# Reshaping a minibinder against a Pedobacter response regulator

The target is a response regulator from Pedobacter, or possibly one domain of it: MDLHLENMHQVILIDDDPTHHYLAEALIKHHKVLEDYRSYIDPKAALIDLVDAYYTTGQLPDIILLDLNMPGVSGWEFLEMFENLRALINKDIKVFIVTSSIDPNDKAKSQFYSAVKGFYSKPLSSEILKAVASSSSEK

The starting minibinder: GPKTIKELTAELKQAKADFPKNIKNEKASFKALIKKLNAERANGDITKKQHKRKVDRAKVRHSLYLNDIKSEFKSLSQSLKAQIKALQ

Backbone model:
Amino acid sequence: MDLHLENMHQVILIDDDPTHHYLAEALIKHHKVLEDYRSYIDPKAALIDLVDAYYTTGQLPDIILLDLNMPGVSGWEFLEMFENLRALINKDIKVFIVTSSIDPNDKAKSQFYSAVKGFYSKPLSSEILKAVASSSSEK
Amino acid sequence: GPKTIKELTAELKQAKADFPKNIKNEKASFKALIKKLNAERANGDITKKQHKRKVDRAKVRHSLYLNDIKSEFKSLSQSLKAQIKALQ
């Protein structure tokens, strides 16, 4: 049995800040538990790609790393649309919020979204990635 | 020259009138698209799987268009109100 393939994760990052994508890419390449990484500055593109992937390749992410404070479509608006999309998708895609927000109401609000499995402060770190990978592997 | 309070107030009134029309037009466009896709399926022009994909894609795009209309109105309204306040 190839347990390494079962523990490899496909990750997408949704964040409008290009600097955070550069940091995330470096950290994810360092951690060999993450098989594939895609990044989206535009959450609209991510939503469309999820629908298309479901109907074409079937290659859906295991993990979404999501910022809250984005122009146009916020992380909250993304979560609302993603929750509606989950009724279609037959894969347990886990969302981890990684955000600069210090508002305690944001953490509490995130707990009402069943897909959200964690809430972390920016910047992304090795410790956050390890926690995300561990939490996702428990199923 | 720079816009007067009267001109800015007229622009705000127009934006408020346009917003529900833009929502209504997008909802009508979405309904028309769904009817078209259903007809294409019924005519055999697309498969059941193609129909399901196109409908689900249309639903996501509809949500995104509604979000854009709301966000653009909010941004424009806030900008116009701030400009009016700055001239008072």
């Amino acid at each position: 049995m190839d347990l390494h393939l079962e523990n490899m994760h496909q990750v997408i990052l949704i964040d409008d800040d290009p600097t955070h994508h550069y940091l995330a890419e470096a950290l994810i390449k360092h951690h060999k538990v993450l098989e594939d990484y895609r990044s989206y500055i535009d959450p609209k593109a991510a939503l469309i790609d999820l629908v298309d992937a479901y109907y074409t390749t079937g290659q859906l992410p295991d993990i979404i790393l999501l910022d809250l404070n984005m122009p146009g479509v916020s992380g909250w608006e993304f979560l609302e649309m993603f929750e509606n999309l989950r009724a279609l998708i037959n894969k347990d895609i886990k969302v981890f919020i990684v955000t600069s927000s210090i508002d305690p109401n944001d953490k509490a609000k995130s707990q009402f979204y069943s897909a959200v499995k964690g809430f972390y402060s920016k910047p992304l770190s090795s410790e956050i990635l390890k926690a995300v990978a561990s939490s996702s592997s428990e199923k | 020259g720079p816009k007067t309070i009267k001109e800015l107030t007229a622009e705000l009134k127009q934006a408020k009138a346009d917003f529900p029309k833009n929502i209504k037009n997008e909802k009508a466009s979405f309904k028309a698209l769904i009817k078209k896709l259903n007809a294409e399926r019924a005519n055999g022009d697309i498969t059941k799987k193609q129909h399901k994909r196109k409908v689900d894609r249309a639903k996501v795009r509809h949500s995104l268009y509604l979000n854009d209309i709301k966000s653009e109105f909010k941004s424009l309204s806030q900008s116009l109100k701030a400009q009016i306040k700055a001239l008072q």

Every structure and outcome here is computed, and none rests on a binding measurement.

1. The first mutant is R61W, in the binder's second helix. The starting design has no reliable placement on the target, so the old arginine has no known partner. The predicted effect is positive. W61 rests against the target's I48, and its broad ring may help the binder settle by covering that hydrophobic side chain. This mutant becomes the parent, the best design so far and the base for further replacements.

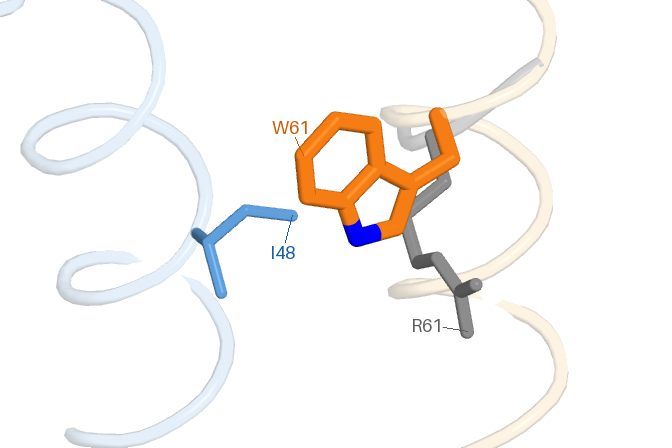
R61W beside the target's I48, with the old side chain in gray, the new one in orange and target residues in blue. These views use one predicted model apiece and draw its polar contacts as dashes; some don't hold up in repeat predictions, and the text doesn't count them.

2. K49R+D56Q+L64M changes three sites along the same helix. In the parent, K49 and D56 both touch the target's Y55 and hydrogen-bond to it, K49 through the target's backbone. D56 also meets the target's L88, while L64 lies against its K44 and M81. Together the replacements have a negative predicted effect, and the binder's position becomes uncertain. Longer side chains may disturb the fit, but no single one can be blamed.

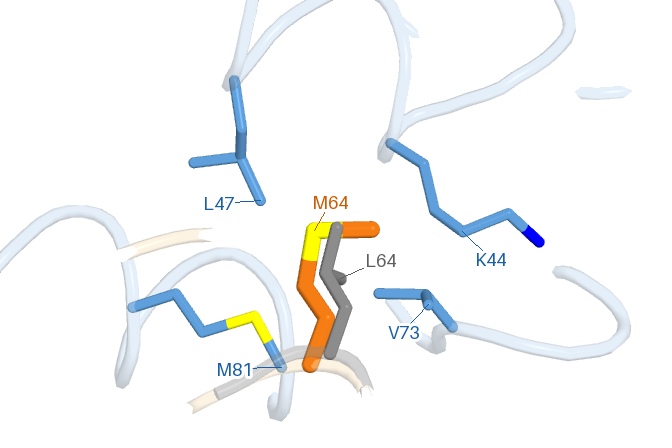
L64M near the target's K44, L47, V73 and M81, with the mutant laid onto the parent's pose.

3. R57Y replaces a second-helix arginine that leans on the target's D52 and forms a salt bridge with it. The predicted effect is strongly negative, leaving no dependable pose. Tyrosine has no positive charge to offer the aspartate, so the lost bridge is a likely cause, though the ring may also fit poorly.

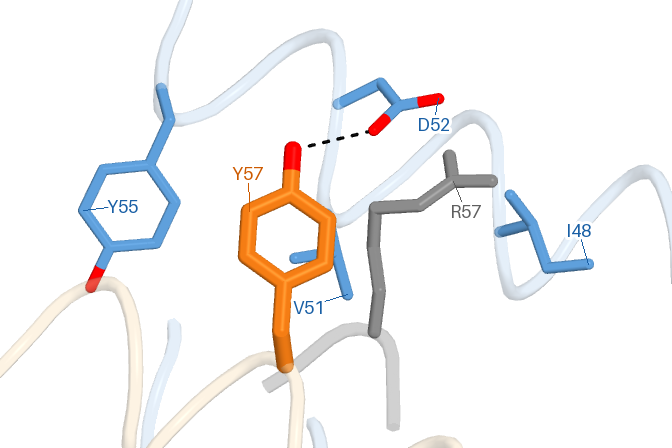
R57Y with the target's I48, V51, D52 and Y55.

4. Farther along the helix, S71Y replaces a serine that only grazes the target's E77. Here the predicted effect is positive, and Y71 is carried forward. The ring reaches the target's P71 and loop residue G72, while the binder's D68 gains a salt bridge to the target's K44. Glycine leaves the backbone exposed, which probably gives tyrosine a surface that serine is too short to use.

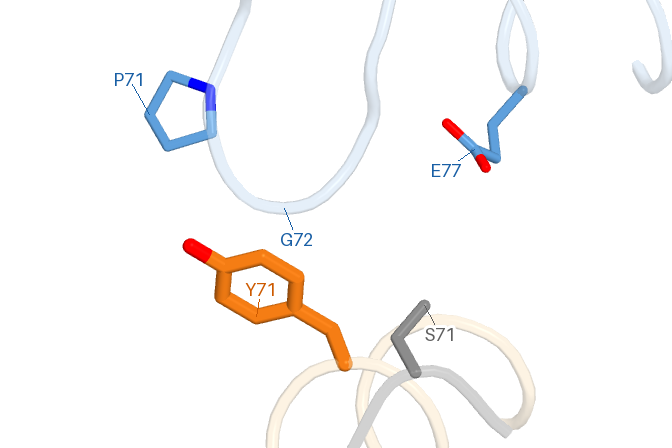
S71Y with the target's P71, G72 and E77.

5. K49E+S63K alters two second-helix residues, K49 resting on the target's Y55 and S63 on its M81. The pair's predicted effect is negative. Neither new side chain keeps a lasting contact, and the binder shifts. Its R57 and V60 reach the target's Y55, but its K52 and R53 leave that ring, and R53 loses a salt bridge to the target's D52. A reversed charge at 49 or a long, charged side chain beside methionine could each be responsible.

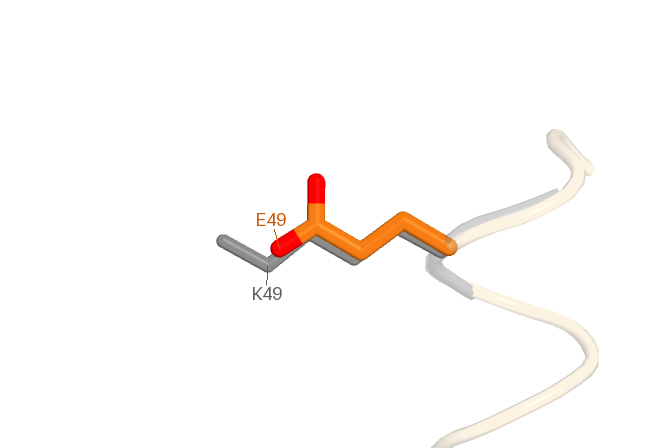
K49E with the old binder laid onto the new pose, and no target residue close enough to be drawn.

6. In L64Y+Y71I, the binder's leucine against the target's K44 and M81 becomes aromatic, and its tyrosine on the target's P71 and G72 becomes a branched aliphatic residue. The result is a large negative predicted effect, with no convincing placement. Tyrosine may crowd the space at 64, isoleucine may fall short of the loop, or both.

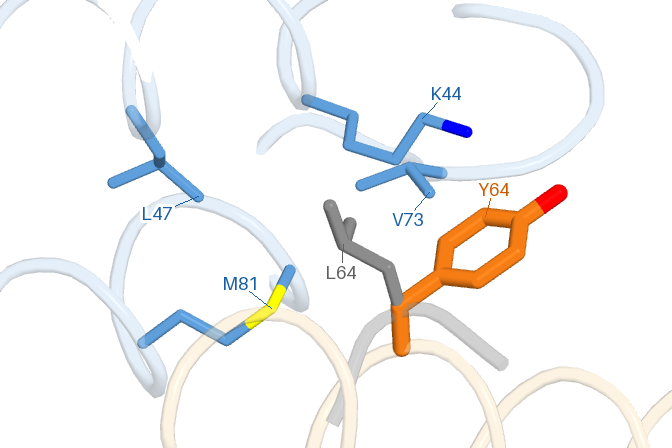
L64Y among the target's K44, L47, V73 and M81.

7. R53K+D56N makes two chemically conservative replacements in the second helix. R53 forms a salt bridge with the target's D52 and touches its Y55; D56 hydrogen-bonds to that tyrosine and lies against both it and the target's L88. The predicted effect is sharply negative, and the pose is no longer well defined. Lysine keeps the charge and asparagine the size, so the exact geometry or charge of these polar contacts may matter in this parent.

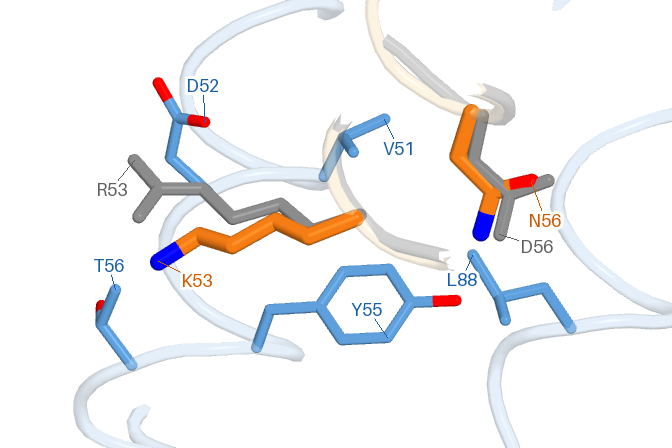
R53K+D56N near the target's V51, D52, Y55, T56 and L88, with the mutant laid onto the parent's pose.

8. R53Y+V55I again replaces the arginine that meets the target's D52 and Y55, along with a nearby binder valine that has no persistent target contact. The predicted effect comes out positive, and both replacements enter the parent. Y53 hydrogen-bonds to the target's D52 and spreads over D52, Y55 and T56, while the binder's K49 lets go of Y55. A ring with a polar tip plausibly suits this mixed surface. The binder's I55 makes no steady contact, although an indirect contribution cannot be excluded.

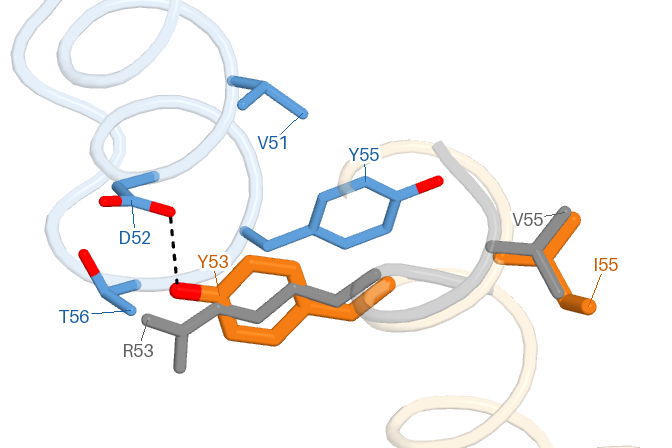
R53Y+V55I with the target's V51, D52, Y55 and T56.

9. W61R restores the original arginine where the binder's tryptophan covers the target's I48. The predicted effect is about neutral, and the parent keeps W61. Arginine also lies against I48, presumably using the hydrocarbon part of its side chain. With the other replacements in place, the ring seems to have become dispensable.

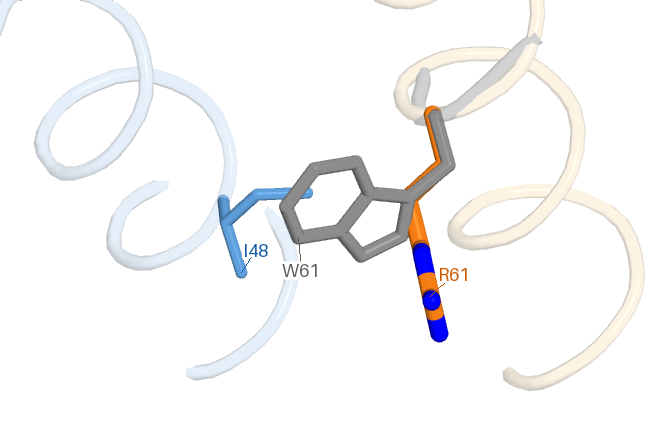
W61R beside the target's I48.

10. D56F+S63G+L64F acts on the middle of the binding helix. D56 has its hydrogen bond to the target's Y55 and its contact with L88, S63 touches the target's M81, and L64 sits among the target's K44, I48 and M81. This combination has a strongly negative predicted effect and cannot be placed with confidence. Possible causes include the missing hydrogen bond, crowding by the rings, and glycine's tendency to loosen a helix.

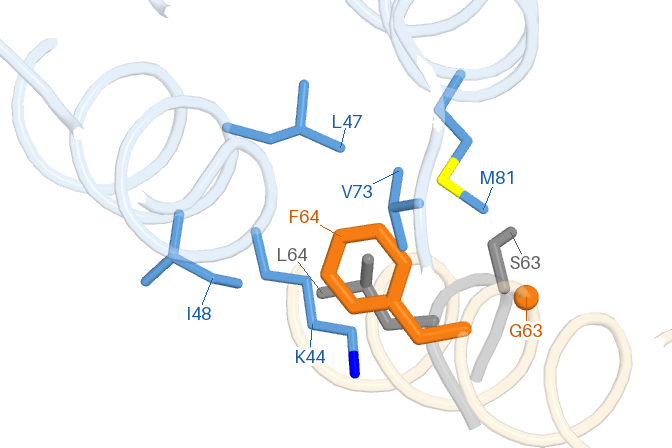
L64F and S63G with the target's K44, L47, I48, V73 and M81.

11. K21R+W61R+D68F spans both helices. K21, in the first, has no regular target partner; in the second, W61 touches the target's I48 and D68 forms a salt bridge with its K44. The predicted effect is positive, and all three replacements are kept. F68 nestles among the target's K44, L47, I48 and M81, while R61 touches I48 and now bridges to the target's D52. R21 still has no steady contact. The binder shifts, bringing its R57 and V60 onto the target's Y55 and its L64 onto L47, as its K52 leaves Y55 and its Y53 leaves D52. Covering the hydrophobic patch probably outweighs the polar contacts given up, though this mutant alone cannot assign the credit.

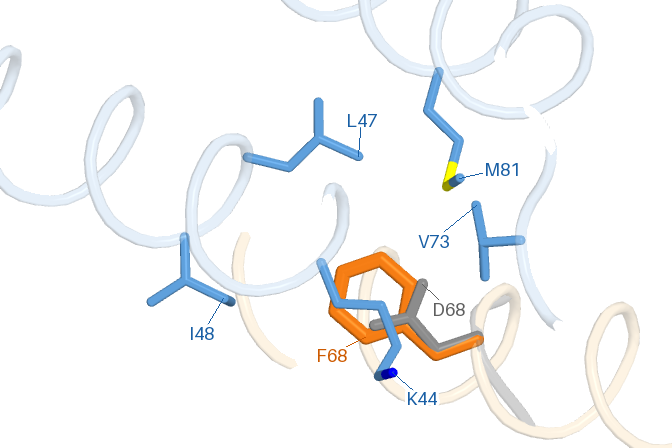
D68F among the target's K44, L47, I48, V73 and M81, with the old binder laid onto the new pose.

12. Y53F+D56M+R61N changes three second-helix residues. Y53 now just brushes the target's Y55, D56 rests on it, and R61 contacts the target's I48 and D52. A negative predicted effect follows. F53 and M56 make much the same contacts as their predecessors, and N61 still touches I48 but has no salt bridge to D52. That loss is the most visible explanation, although the other replacements may contribute.

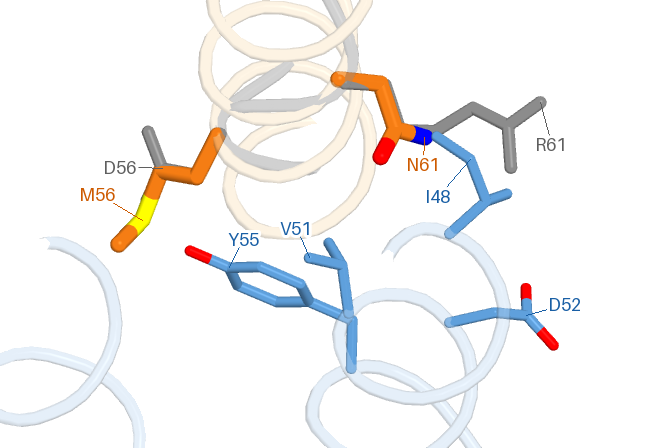
R61N and D56M with the target's I48, V51, D52 and Y55.

13. F68D returns aspartate to the binder position that contacts the target's K44, L47, I48 and M81. On its own, this has a negative predicted effect. The salt bridge to K44 comes back and the binder slides toward its earlier arrangement, with Y53 on the target's D52. Its R57 and V60 leave the target's Y55, and its R61 loses the bridge to D52. This isolates F68 as a real contributor to the prediction, probably because filling the patch also positions the rest of the helix.

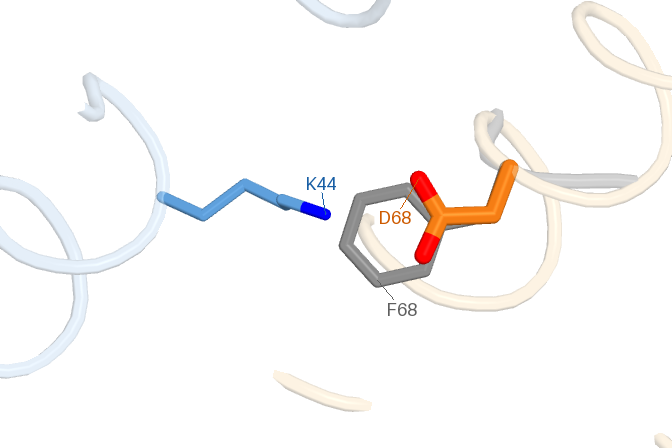
F68D beside the target's K44, with the old binder laid onto the new pose.

14. L64I+F68H replaces neighbours one helical turn apart. Both touch the target's L47, I48 and M81, and F68 also meets its K44. The predicted effect is negative by a wide margin. I64 reaches K44, I48 and M81 but misses L47, and H68 holds no steady contact. The binder again shifts, giving up the same contacts from R57, V60 and R61. Histidine is probably too polar for this patch, and isoleucine's branching near the backbone may compound the problem.

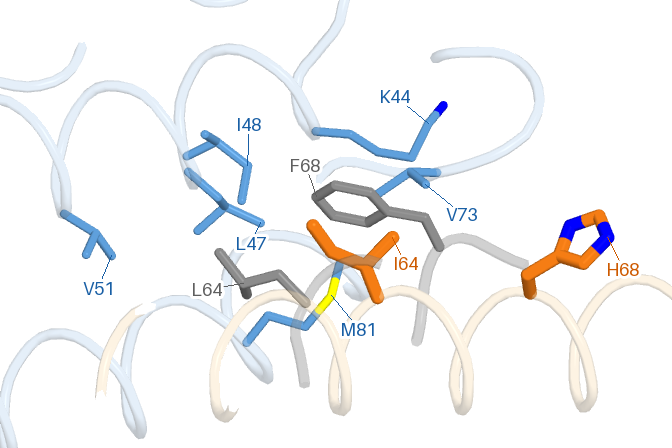
L64I+F68H with the target's K44, L47, I48, V51, V73 and M81.

15. Y53E+R57F+N67G involves the binder's Y53, which skims the target's Y55, its R57, which lies on that ring, and its N67, which touches the target's M81. Overall, the predicted effect is negative. F57 contacts the target's V51, D52 and Y55, and the binder's L64 gains V51. E53 only skims Y55, and G67 hardly reaches M81. The added packing may be outweighed by glycine weakening the helix or by a less favorable charge balance near the acidic D52.

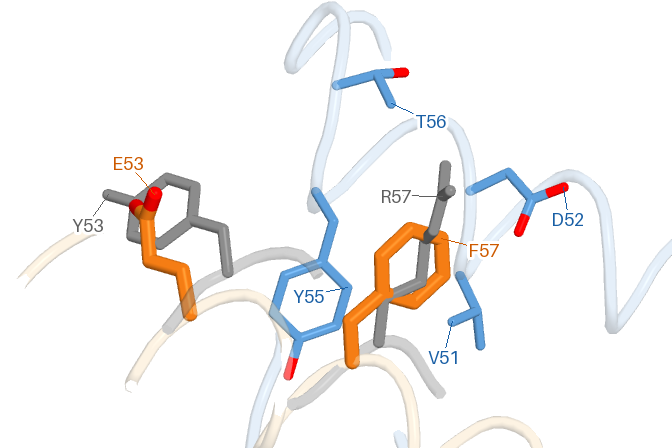
R57F and Y53E with the target's V51, D52, Y55 and T56.

16. L64P puts proline in the second helix, in place of the leucine against the target's L47, I48 and M81. The predicted effect is large and negative. P64 meets the target's K44, V73 and M81 in a shifted pose, where the binder's Y53 returns to D52 and its R57, V60 and R61 lose contacts with Y55 or D52. Proline lacks both leucine's reach and the backbone NH a helix needs, so packing and helix shape probably both suffer.

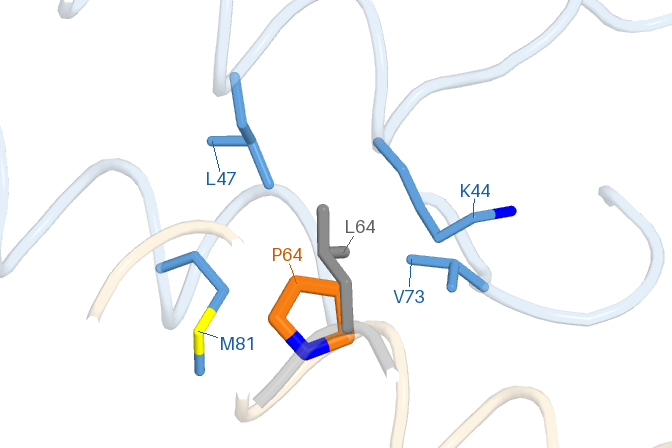
L64P near the target's K44, L47, V73 and M81, with the old binder laid onto the new pose.

17. L64R+Y65F changes that same leucine on the target's L47, I48 and M81, plus the adjacent binder tyrosine, which touches I48. For this pair the predicted effect is heavily negative, and no trustworthy pose remains. Forcing a charge into a hydrophobic patch seems a likelier cause than removing a hydroxyl, but the two are not tested separately.

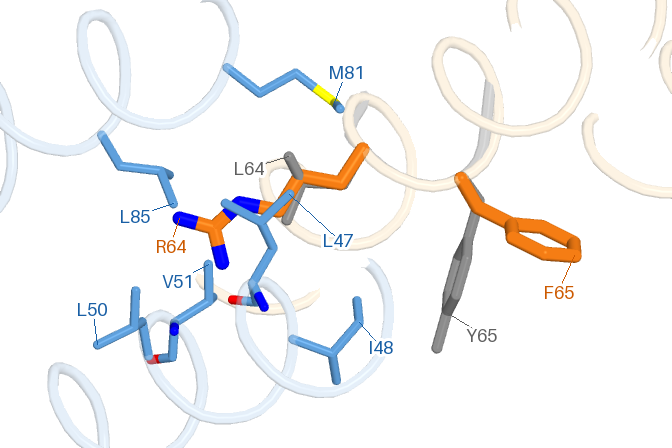
L64R+Y65F near the target's L47, I48, L50, V51, M81 and L85, with the mutant laid onto the parent's pose.

The best design overall is mutant 11, which carries K21R+R53Y+V55I+D68F+S71Y and has the original arginine back at 61. Its predicted effect relative to the start is strongly positive, and its interface is modelled with confidence.

Its sequence: GPKTIKELTAELKQAKADFPRNIKNEKASFKALIKKLNAERANGDITKKQHKYKIDRAKVRHSLYLNFIKYEFKSLSQSLKAQIKALQ

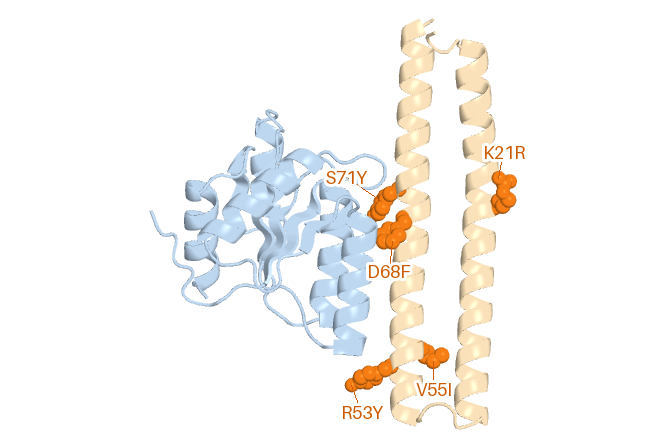
The final complex, with the target in pale blue, the binder in pale orange and side chains that differ from the start as orange spheres.

The predictions favor a helix that lays hydrophobic side chains across the target's L47, I48 and M81. On the binder, that means leucine at 64 and phenylalanine at 68, which does better than an aspartate bridging to the target's K44. The binder's Y65 and N67 flank this core, and its V60 extends it to the target's V51, Y55 and L88.

Around the core, the predictions favor a mix of packing and charge. The binder's D56 and R57 rest on the target's Y55, and its R61 touches I48 while pairing with D52. At the other end, tyrosine does better than serine at binder position 71, finishing against the target's E77 and M81. The binder's E72 pairs with the target's K44 and, with S75, covers the target's G72.

The clearest things to avoid are proline at 64, aspartate at 68 and, at least in the early design, tyrosine at 57. Every mutant that replaces L64 or D56, or introduces glycine into the binding helix, is also predicted to fare worse, though nearly all carry several replacements, so those warnings are less certain.